# Designing a minibinder against an FHA domain-containing protein from unclassified Candidatus Peregrinibacteria

Target sequence: MTTPAPLFLTLGTTRVRVTKSPTIVGRHWTADIRLPLADVSRRHCELLWKNDQWTVRDLESLNGTSVNENQINKEIPLQEGDILRIGSFALHVAFAAEEEGE

Starting binder: DDSEFQYLLRYLLRIFKRNFEKGKPFNITGPLRKFKKYSDERKRKILEQLSEIIFRYIIKKRGFEIEVQ

Predicted complex (target, then binder):
């Protein structure tokens, strides 16, 4: 059993670190990453550490979850530089903190 | 004009902050009705900047809600 490596999600100059699997993204206050926009479902998607990589799975959201402008229909691995879209939020995926970032 | 842009951005952020403090979801399309005279490109620029500021506000206000132990 390996400890999840950090996943970084960035929008603009704001970066968040994800280290827990599963991490729930959604509009509801119980979500681990709460995005309070009407176009985000209460439980929208989840981030999972599996097989030494981060994956994303849509939780039957109303508007879907997209990676690089492609709406996902199954759990897929996230890659460095991917753009994860949840409603109006387009989050940039990275696995190492940028030395110049922030 | 940059001043009108900044006014509209602050207006939208005020609505967002009010809804956020009340636990209500922010419906960006409703307030954007005042922007019908703006081009799609200008609307996209507003949404892009608004999304970045909202994301920062959420992260700062909630502490680090998405960095779980």
């Amino acid at each position: 059993m390996t400890t999840p490596a950090p996943l970084f999600l960035t929008l603009g100059t704001t970066r968040v670190r994800v280290t827990k699997s599963p991490t729930i993204v959604g509009r509801h206050w119980t979500a681990d990453i709460r995005l309070p926009l009407a176009d985000v479902s209460r439980r929208h998607c989840e981030l999972l550490w599996k097989n030494d990589q981060w994956t994303v799975r849509d939780l039957e959201s109303l508007n879907g979850t997209s990676v690089n402008e492609n709406q996902i229909n199954k759990e897929i691995p996230l890659q460095e530089g991917d753009i994860l879209r949840i409603g109006s939020f387009a989050l940039h995926v990275a696995f190492a903190a940028e030395e110049e970032g922030e | 004009d940059d001043s009108e842009f900044q006014y509209l951005l602050r207006y939208l952020l005020r609505i967002f902050k009010r809804n956020f403090e009340k636990g209500k979801p922010f419906n960006i399309t409703g307030p954007l009705r005042k922007f019908k005279k703006y081009s799609d490109e200008r609307k996209r620029k507003i949404l892009e900047q608004l999304s970045e500021i909202i994301f920062r506000y959420i992260i700062k206000k909630r502490g680090f809600e998405i960095e779980v132990q």

All structures and binding outcomes here are computed by a model, not measured.

## Variant 1

Problem: How does I58F+R62Q+F64L, in helix 3 and the following loop, compare with the starting binder?

Solution: Predicted affinity rises, making this the incumbent, the design to beat. F58 keeps isoleucine's contact with target P36. R62 only grazed target W29 and R34, whereas Q62 hydrogen-bonds to R34's backbone, plausibly helped by losing a like charge. Position 64 moves from target V16 to I33, and binder I66 gains backbone pairing with target R15. No replacement can be credited alone.

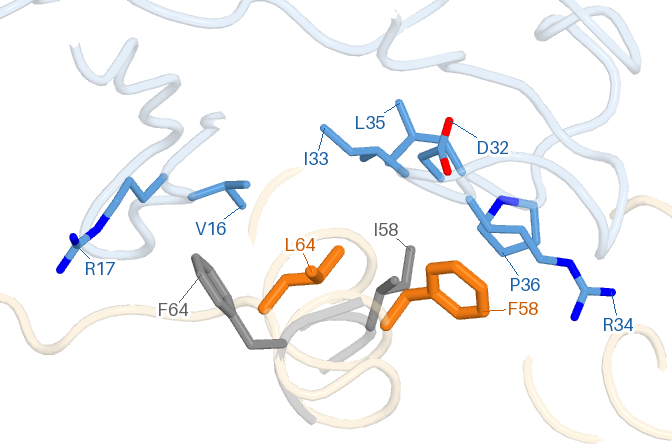
F64L and I58F near target V16, I33 and P36, with old side chains gray, new ones orange and target residues blue. The close-ups each come from a single predicted structure, whose polar contacts are dashed; the text goes by what most predictions agree on, which may be fewer bonds.

## Variant 2

Problem: What does F16A+E52D+I59M do in helices 1 and 3?

Solution: It outperforms the incumbent in silico and is carried forward. Binder position 16 has no lasting contact before or after. The shorter D52 gives up target L11, stays against G12 and hydrogen-bonds to the T13 backbone. M59 keeps isoleucine's contacts with target T14 and V16 and adds I33, suggesting that a long, flexible nonpolar chain suits this patch.

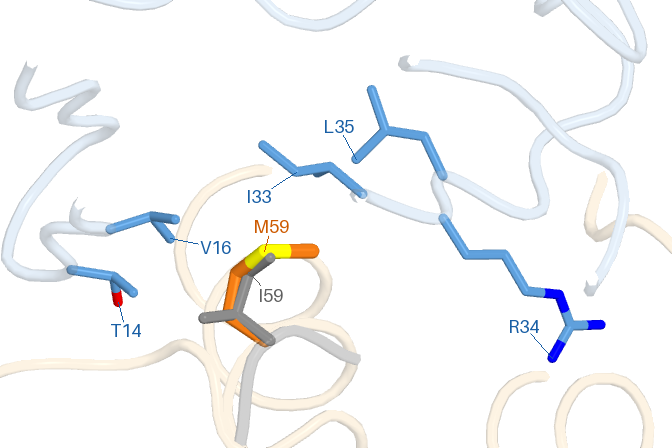
I59M beside target T14, V16 and I33.

## Variant 3

Problem: What follows from P25E+R56K+Q62R, in a loop and helix 3?

Solution: The variant is far less likely to bind, by the model, which cannot place it reliably. In the incumbent, P25 rests against target R27, L37 and A38, R56 against T14, and Q62 bonds to the R34 backbone. Losing proline's rigidity or restoring a positive charge beside target R34 could hurt, but the causes cannot be separated.

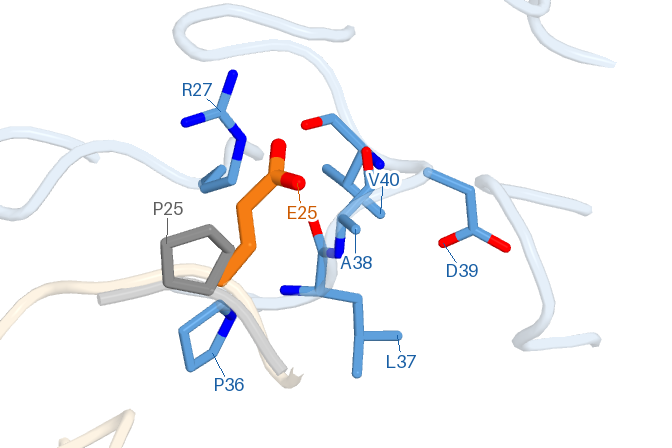
P25E laid onto the earlier design's pose, near target R27, L37 and A38.

## Variant 4

Problem: How does F55L+V68I, in helix 3 and the terminal strand, fare?

Solution: Computed binding goes down sharply, and no dependable binding mode emerges. The incumbent's F55 fills a largely hydrophobic pocket of target L11, T14, V16, L35, F89 and L91, while its V68 lies along target T13 to R15. Leucine probably underfills the pocket, although V68I may contribute.

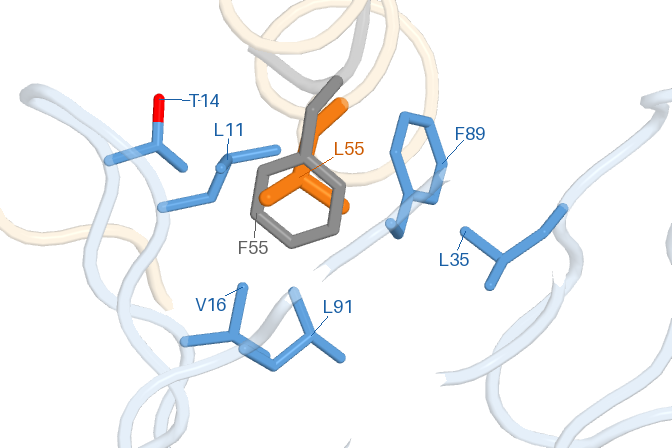
F55L among target L11, V16, L35, F89 and L91.

## Variant 5

Problem: What happens with M59Q+I66Y+V68Y, also in helix 3 and the strand?

Solution: It is inferior by the score, so the incumbent stays. Polar Q59 keeps target V16 and bonds to the R34 backbone, but loses T14 and I33. Y66 retains isoleucine's contacts and adds target R17, while Y68 loses valine's close fit along target T13 to R15. The whole binder shifts, and the new contacts apparently do not repay those lost.

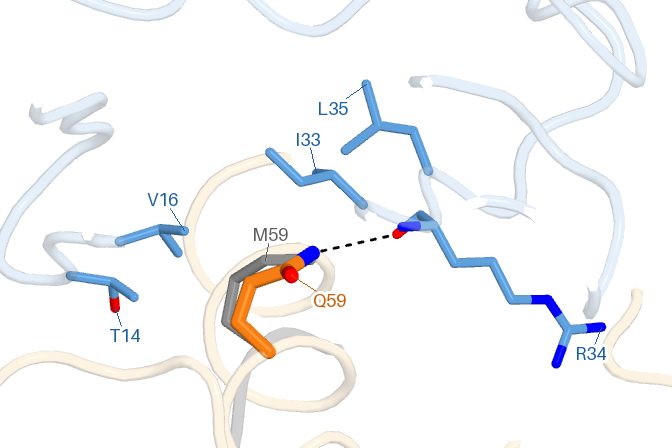
M59Q near target V16, I33 and R34.

## Variant 6

Problem: Where does K24R+F55Y+M59V, in a loop and helix 3, leave the design?

Solution: Predicted affinity falls steeply. Y55 keeps the pocket contacts and hydrogen-bonds to the backbone of target L9, but the shorter V59 loses target I33. R24 gives up lysine's faint contact with target P36, and binder D52 loses its bond to target T13. Accommodating a hydroxyl in the greasy pocket may disturb neighbouring contacts, though F55Y is not isolated.

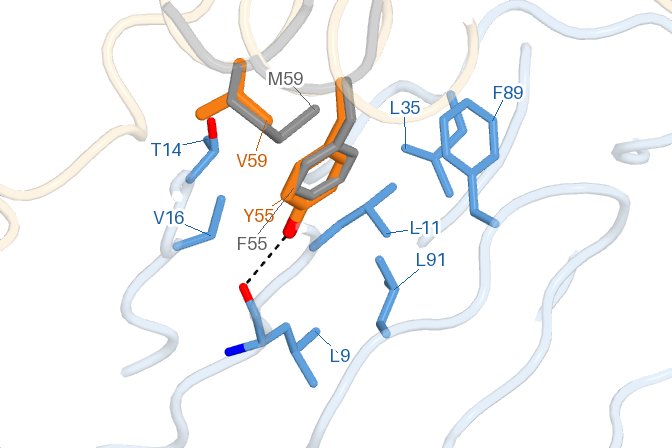
F55Y and M59V with target L9, L11, V16 and F89.

## Variant 7

Problem: What is the effect of L64E, in the loop after helix 3?

Solution: This variant underperforms badly in silico, with no trustworthy pose. L64 covers target V16 and I33, both nonpolar, and glutamate would put a charge against them, close to target D32. As the only replacement, it suggests that this loop position needs a hydrophobic side chain.

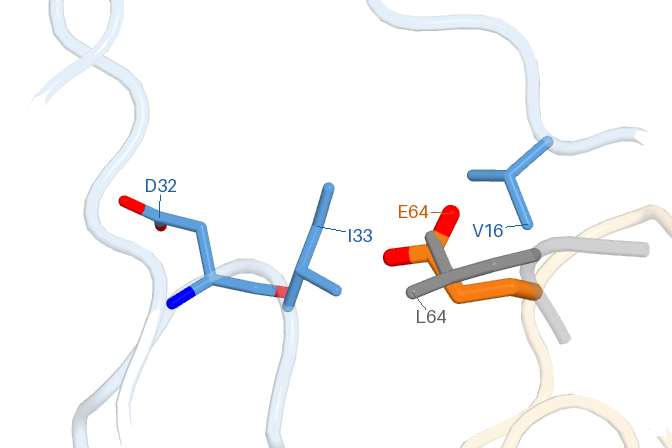
L64E beside target V16, D32 and I33.

## Variant 8

Problem: How does F20Y, in helix 1, compare with the incumbent?

Solution: Computed binding goes up, and Y20 is kept. Phenylalanine touched target R34 and P36, while tyrosine holds only P36, and binder I66 gains target V16. Aromatic rings sit well against proline, but both residues offer one, so the contacts do not clearly explain the gain.

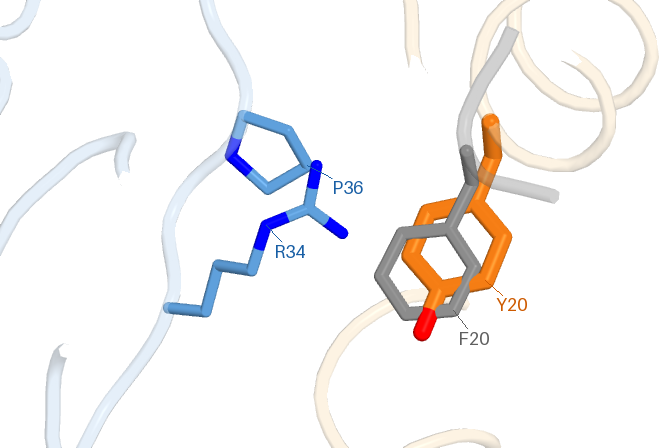
F20Y next to target R34 and P36.

## Variant 9

Problem: What comes of L47T+Q49I+Q69N, in helix 3 and at the C-terminus?

Solution: Predicted affinity is essentially unchanged, and the incumbent remains. Binder positions 47 and 49 make no persistent contact with either side chain, and N69 drops glutamine's slight touch on target T13. Replacements so peripheral plausibly matter little.

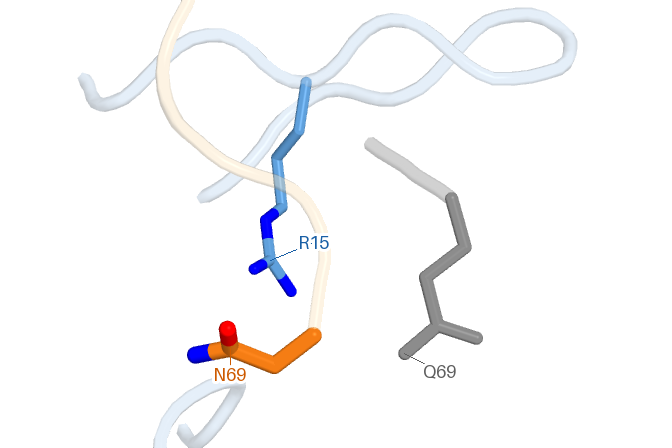
Q69N near target R15, with the old binder laid onto the new pose.

## Variant 10

Problem: What about I54V+Q69N, again in helix 3 and at the C-terminus?

Solution: It is superior by the score and becomes the incumbent. V54 only brushes target F89, as isoleucine did, and N69 again loses the touch on target T13. Since Q69N also appeared in the neutral variant 9, the smaller valine is the likelier cause, but no new contact accounts for it.

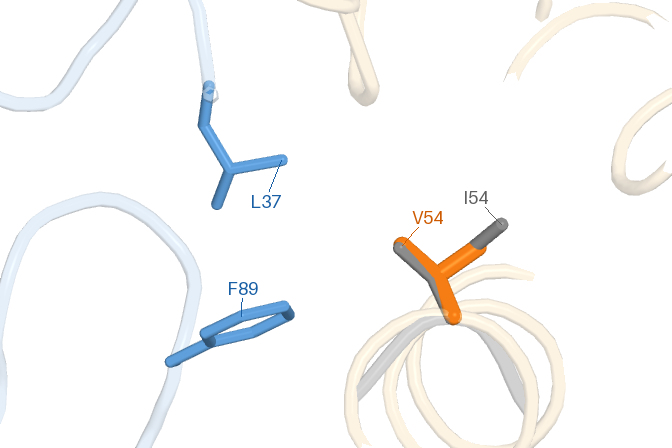
I54V beside target L37 and F89.

## Variant 11

Problem: How does the model judge D52E+F55M+I66Q, in helix 3 and the strand?

Solution: Binding becomes much less likely, by the model. M55 loses the ring's contacts with target V16 and L35, and the longer E52 reaches target L11 but forfeits the T13 backbone bond. Q66, whose predecessor only skimmed target R15 here, pairs with that backbone and touches R17. This seems poor compensation for a partly emptied pocket.

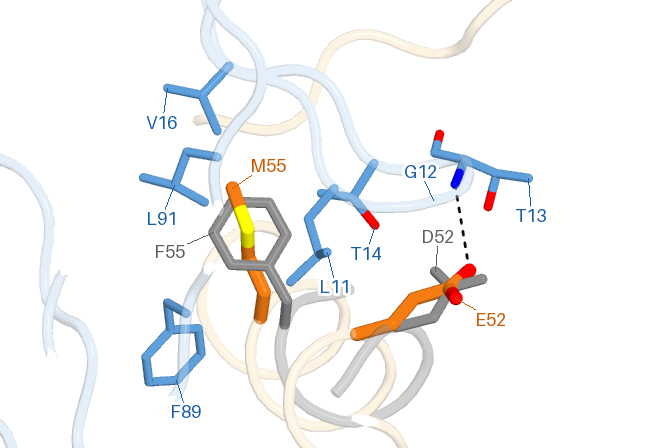
F55M and D52E with target L11, G12, T13, V16 and F89.

## Variant 12

Problem: What does D52H+M59I, both in helix 3, change?

Solution: Predicted affinity drops a long way. H52 touches target L11 and G12 without aspartate's bond to the T13 backbone, and branched I59 no longer reaches target I33. Binder R56, F58 and L64 also lose contacts. Both replacements undo features gained in variant 2, and either could be responsible.

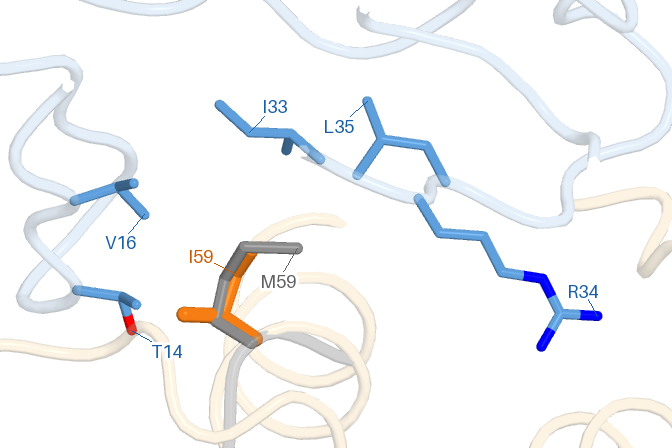
M59I near target T14, V16 and I33.

## Variant 13

Problem: What results from K17Q+E67T, in helix 1 and the strand?

Solution: The variant is more likely to bind, by the model, and takes over as incumbent. Binder position 17 stays out of contact. E67 had no stable partner, but T67 pairs its backbone with target R15, perhaps because β-branched threonine favors an extended strand. Binder D52 also gains contacts with target L11, T13 and T14, although M59 loses T14.

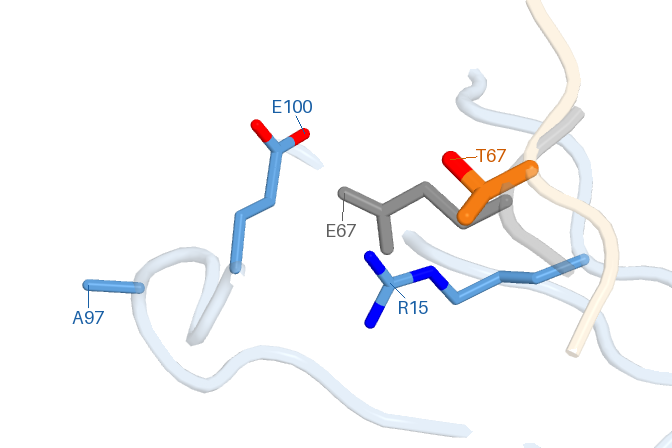
E67T with target R15, A97 and E100.

## Variant 14

Problem: How does I28K+T29L, where a loop enters helix 2, perform?

Solution: It underperforms in silico and is set aside. I28 lay loosely near target L37, D39, S88 and F89, while K28 bonds to S88 and leans on F89. L29 loses threonine's light touch on target S88, and binder D52 loses target L11. A charge beside nonpolar surface may cost more than the bond returns.

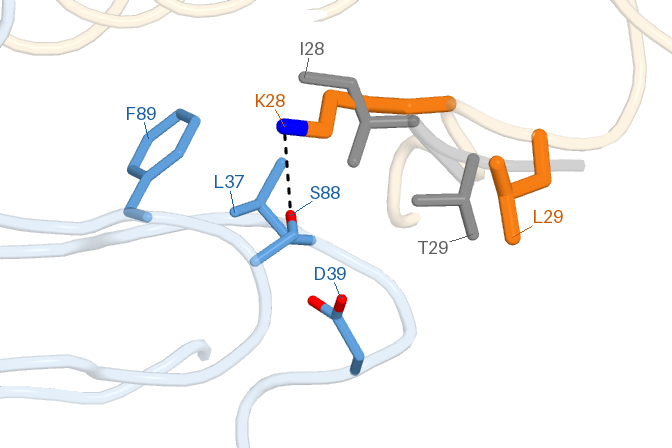
I28K and T29L near target L37, S88 and F89.

## Variant 15

Problem: What does S51A do in helix 3?

Solution: Computed binding goes down by a wide margin. Serine touches target L11 and F89, while alanine keeps only F89. Neighbouring binder D52 loses its contact with target G12 and its hydrogen bonds to T13. With only a hydroxyl removed, the inference is that serine helps seat this part of the helix.

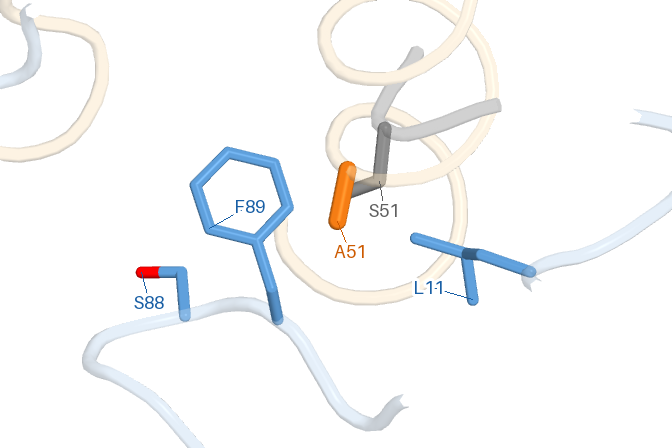
S51A beside target L11, S88 and F89.

## Variant 16

Problem: How does F26I+N27D+I66V, in a loop and the strand, compare?

Solution: It is far inferior by the score. I26 preserves the backbone bonds to target P36 and A38 and the contact with L37, and D27 settles closer against A38 than asparagine did. However, binder P25 and F58 both lose target L37, and the shorter V66 only grazes target T14 and V16, where isoleucine fitted snugly.

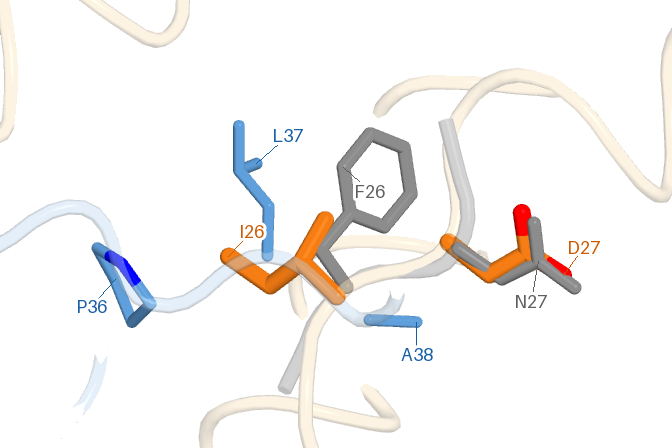
F26I and N27D along target P36, L37 and A38.

## Variant 17

Problem: What happens when the replacements are F26I+K34A+I66V?

Solution: Predicted affinity falls, though less steeply than in variant 16. I26 and V66 behave as before, with the same losses around target L37, T14 and V16, so this shared pair is probably costly. Binder position 34, in helix 2, has no regular target contact. The gap between the variants could reflect harm from N27D or help from K34A.

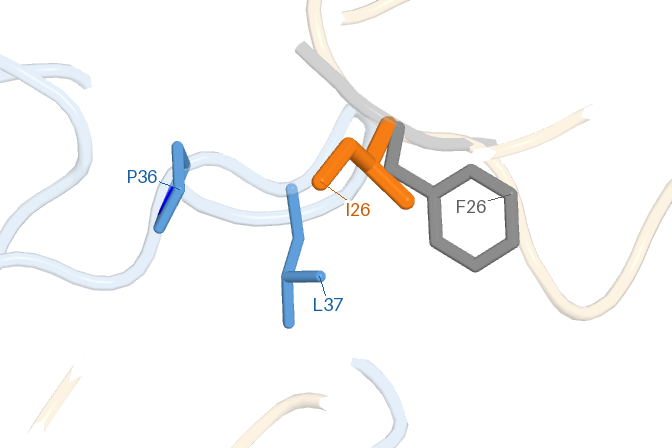
F26I against target P36 and L37.

## Variant 18

Problem: What is the outcome of Q62E+L64M+I66A, running from helix 3 into the strand?

Solution: Computed binding goes down heavily, leaving the incumbent in place. E62 forms a salt bridge with target R34 but loses glutamine's bond to its backbone, which a charged carboxylate cannot donate. M64 loses target I33, and small A66 abandons T14 and V16. The salt bridge apparently cannot offset these losses.

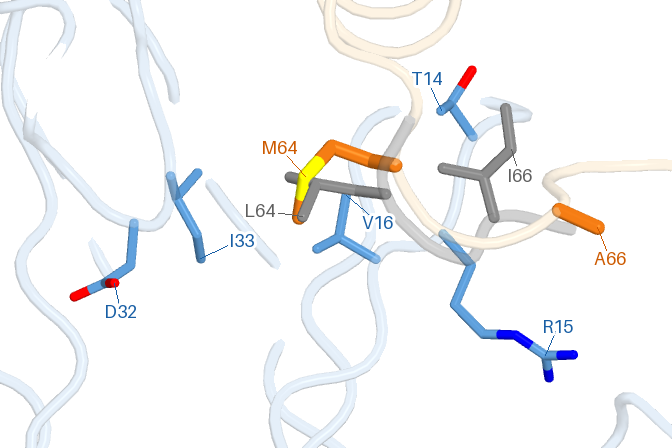
L64M and I66A near target T14, V16 and I33.

## What this target wants from a binder

The best design is variant 13, carrying F16A+K17Q+F20Y+E52D+I54V+I58F+I59M+R62Q+F64L+E67T+Q69N. Its predicted binding is far better than the starting binder's, and its modelled interface is confident.

Final binder: DDSEFQYLLRYLLRIAQRNYEKGKPFNITGPLRKFKKYSDERKRKILEQLSDIVFRYFMKKQGLEITVN

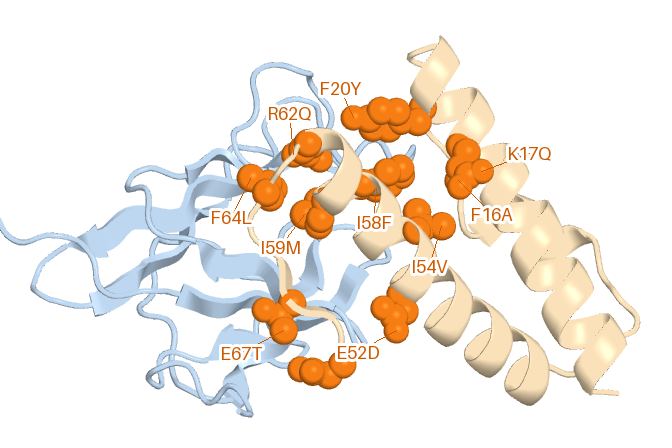
The whole final complex, with the target pale blue, the binder pale orange and side chains that differ from the start as orange spheres.

The predictions favor a hydrophobic core on helix 3. Binder F55 fills the pocket around target L11, L35, F89 and L91, with F58 against P36, L37 and F89. Long, nonpolar M59 and L64 cover target V16 and I33, and I66 covers T14 and V16.

Around this core, they favor well-placed polar groups: small S51, short D52 and R56 near target L11 to T14, and neutral Q62 bonding to the R34 backbone. Binder E65, T67 and N69 pair their backbones with target R17, R15 and T13, with E65 adding a salt bridge. On the other flank, Y20, P25 and F26 hold target P36 to A38.

The clearest things to avoid, by the model, are glutamate at binder position 64 and alanine at 51, each tested alone. Evidence from combined replacements also argues against leucine, methionine or tyrosine at 55, shorter or polar residues at 59, larger residues at 52, a charge at 62 and smaller side chains at 26 and 66. Added hydrogen bonds or salt bridges repeatedly fail to raise predicted affinity when nonpolar contacts are lost alongside them.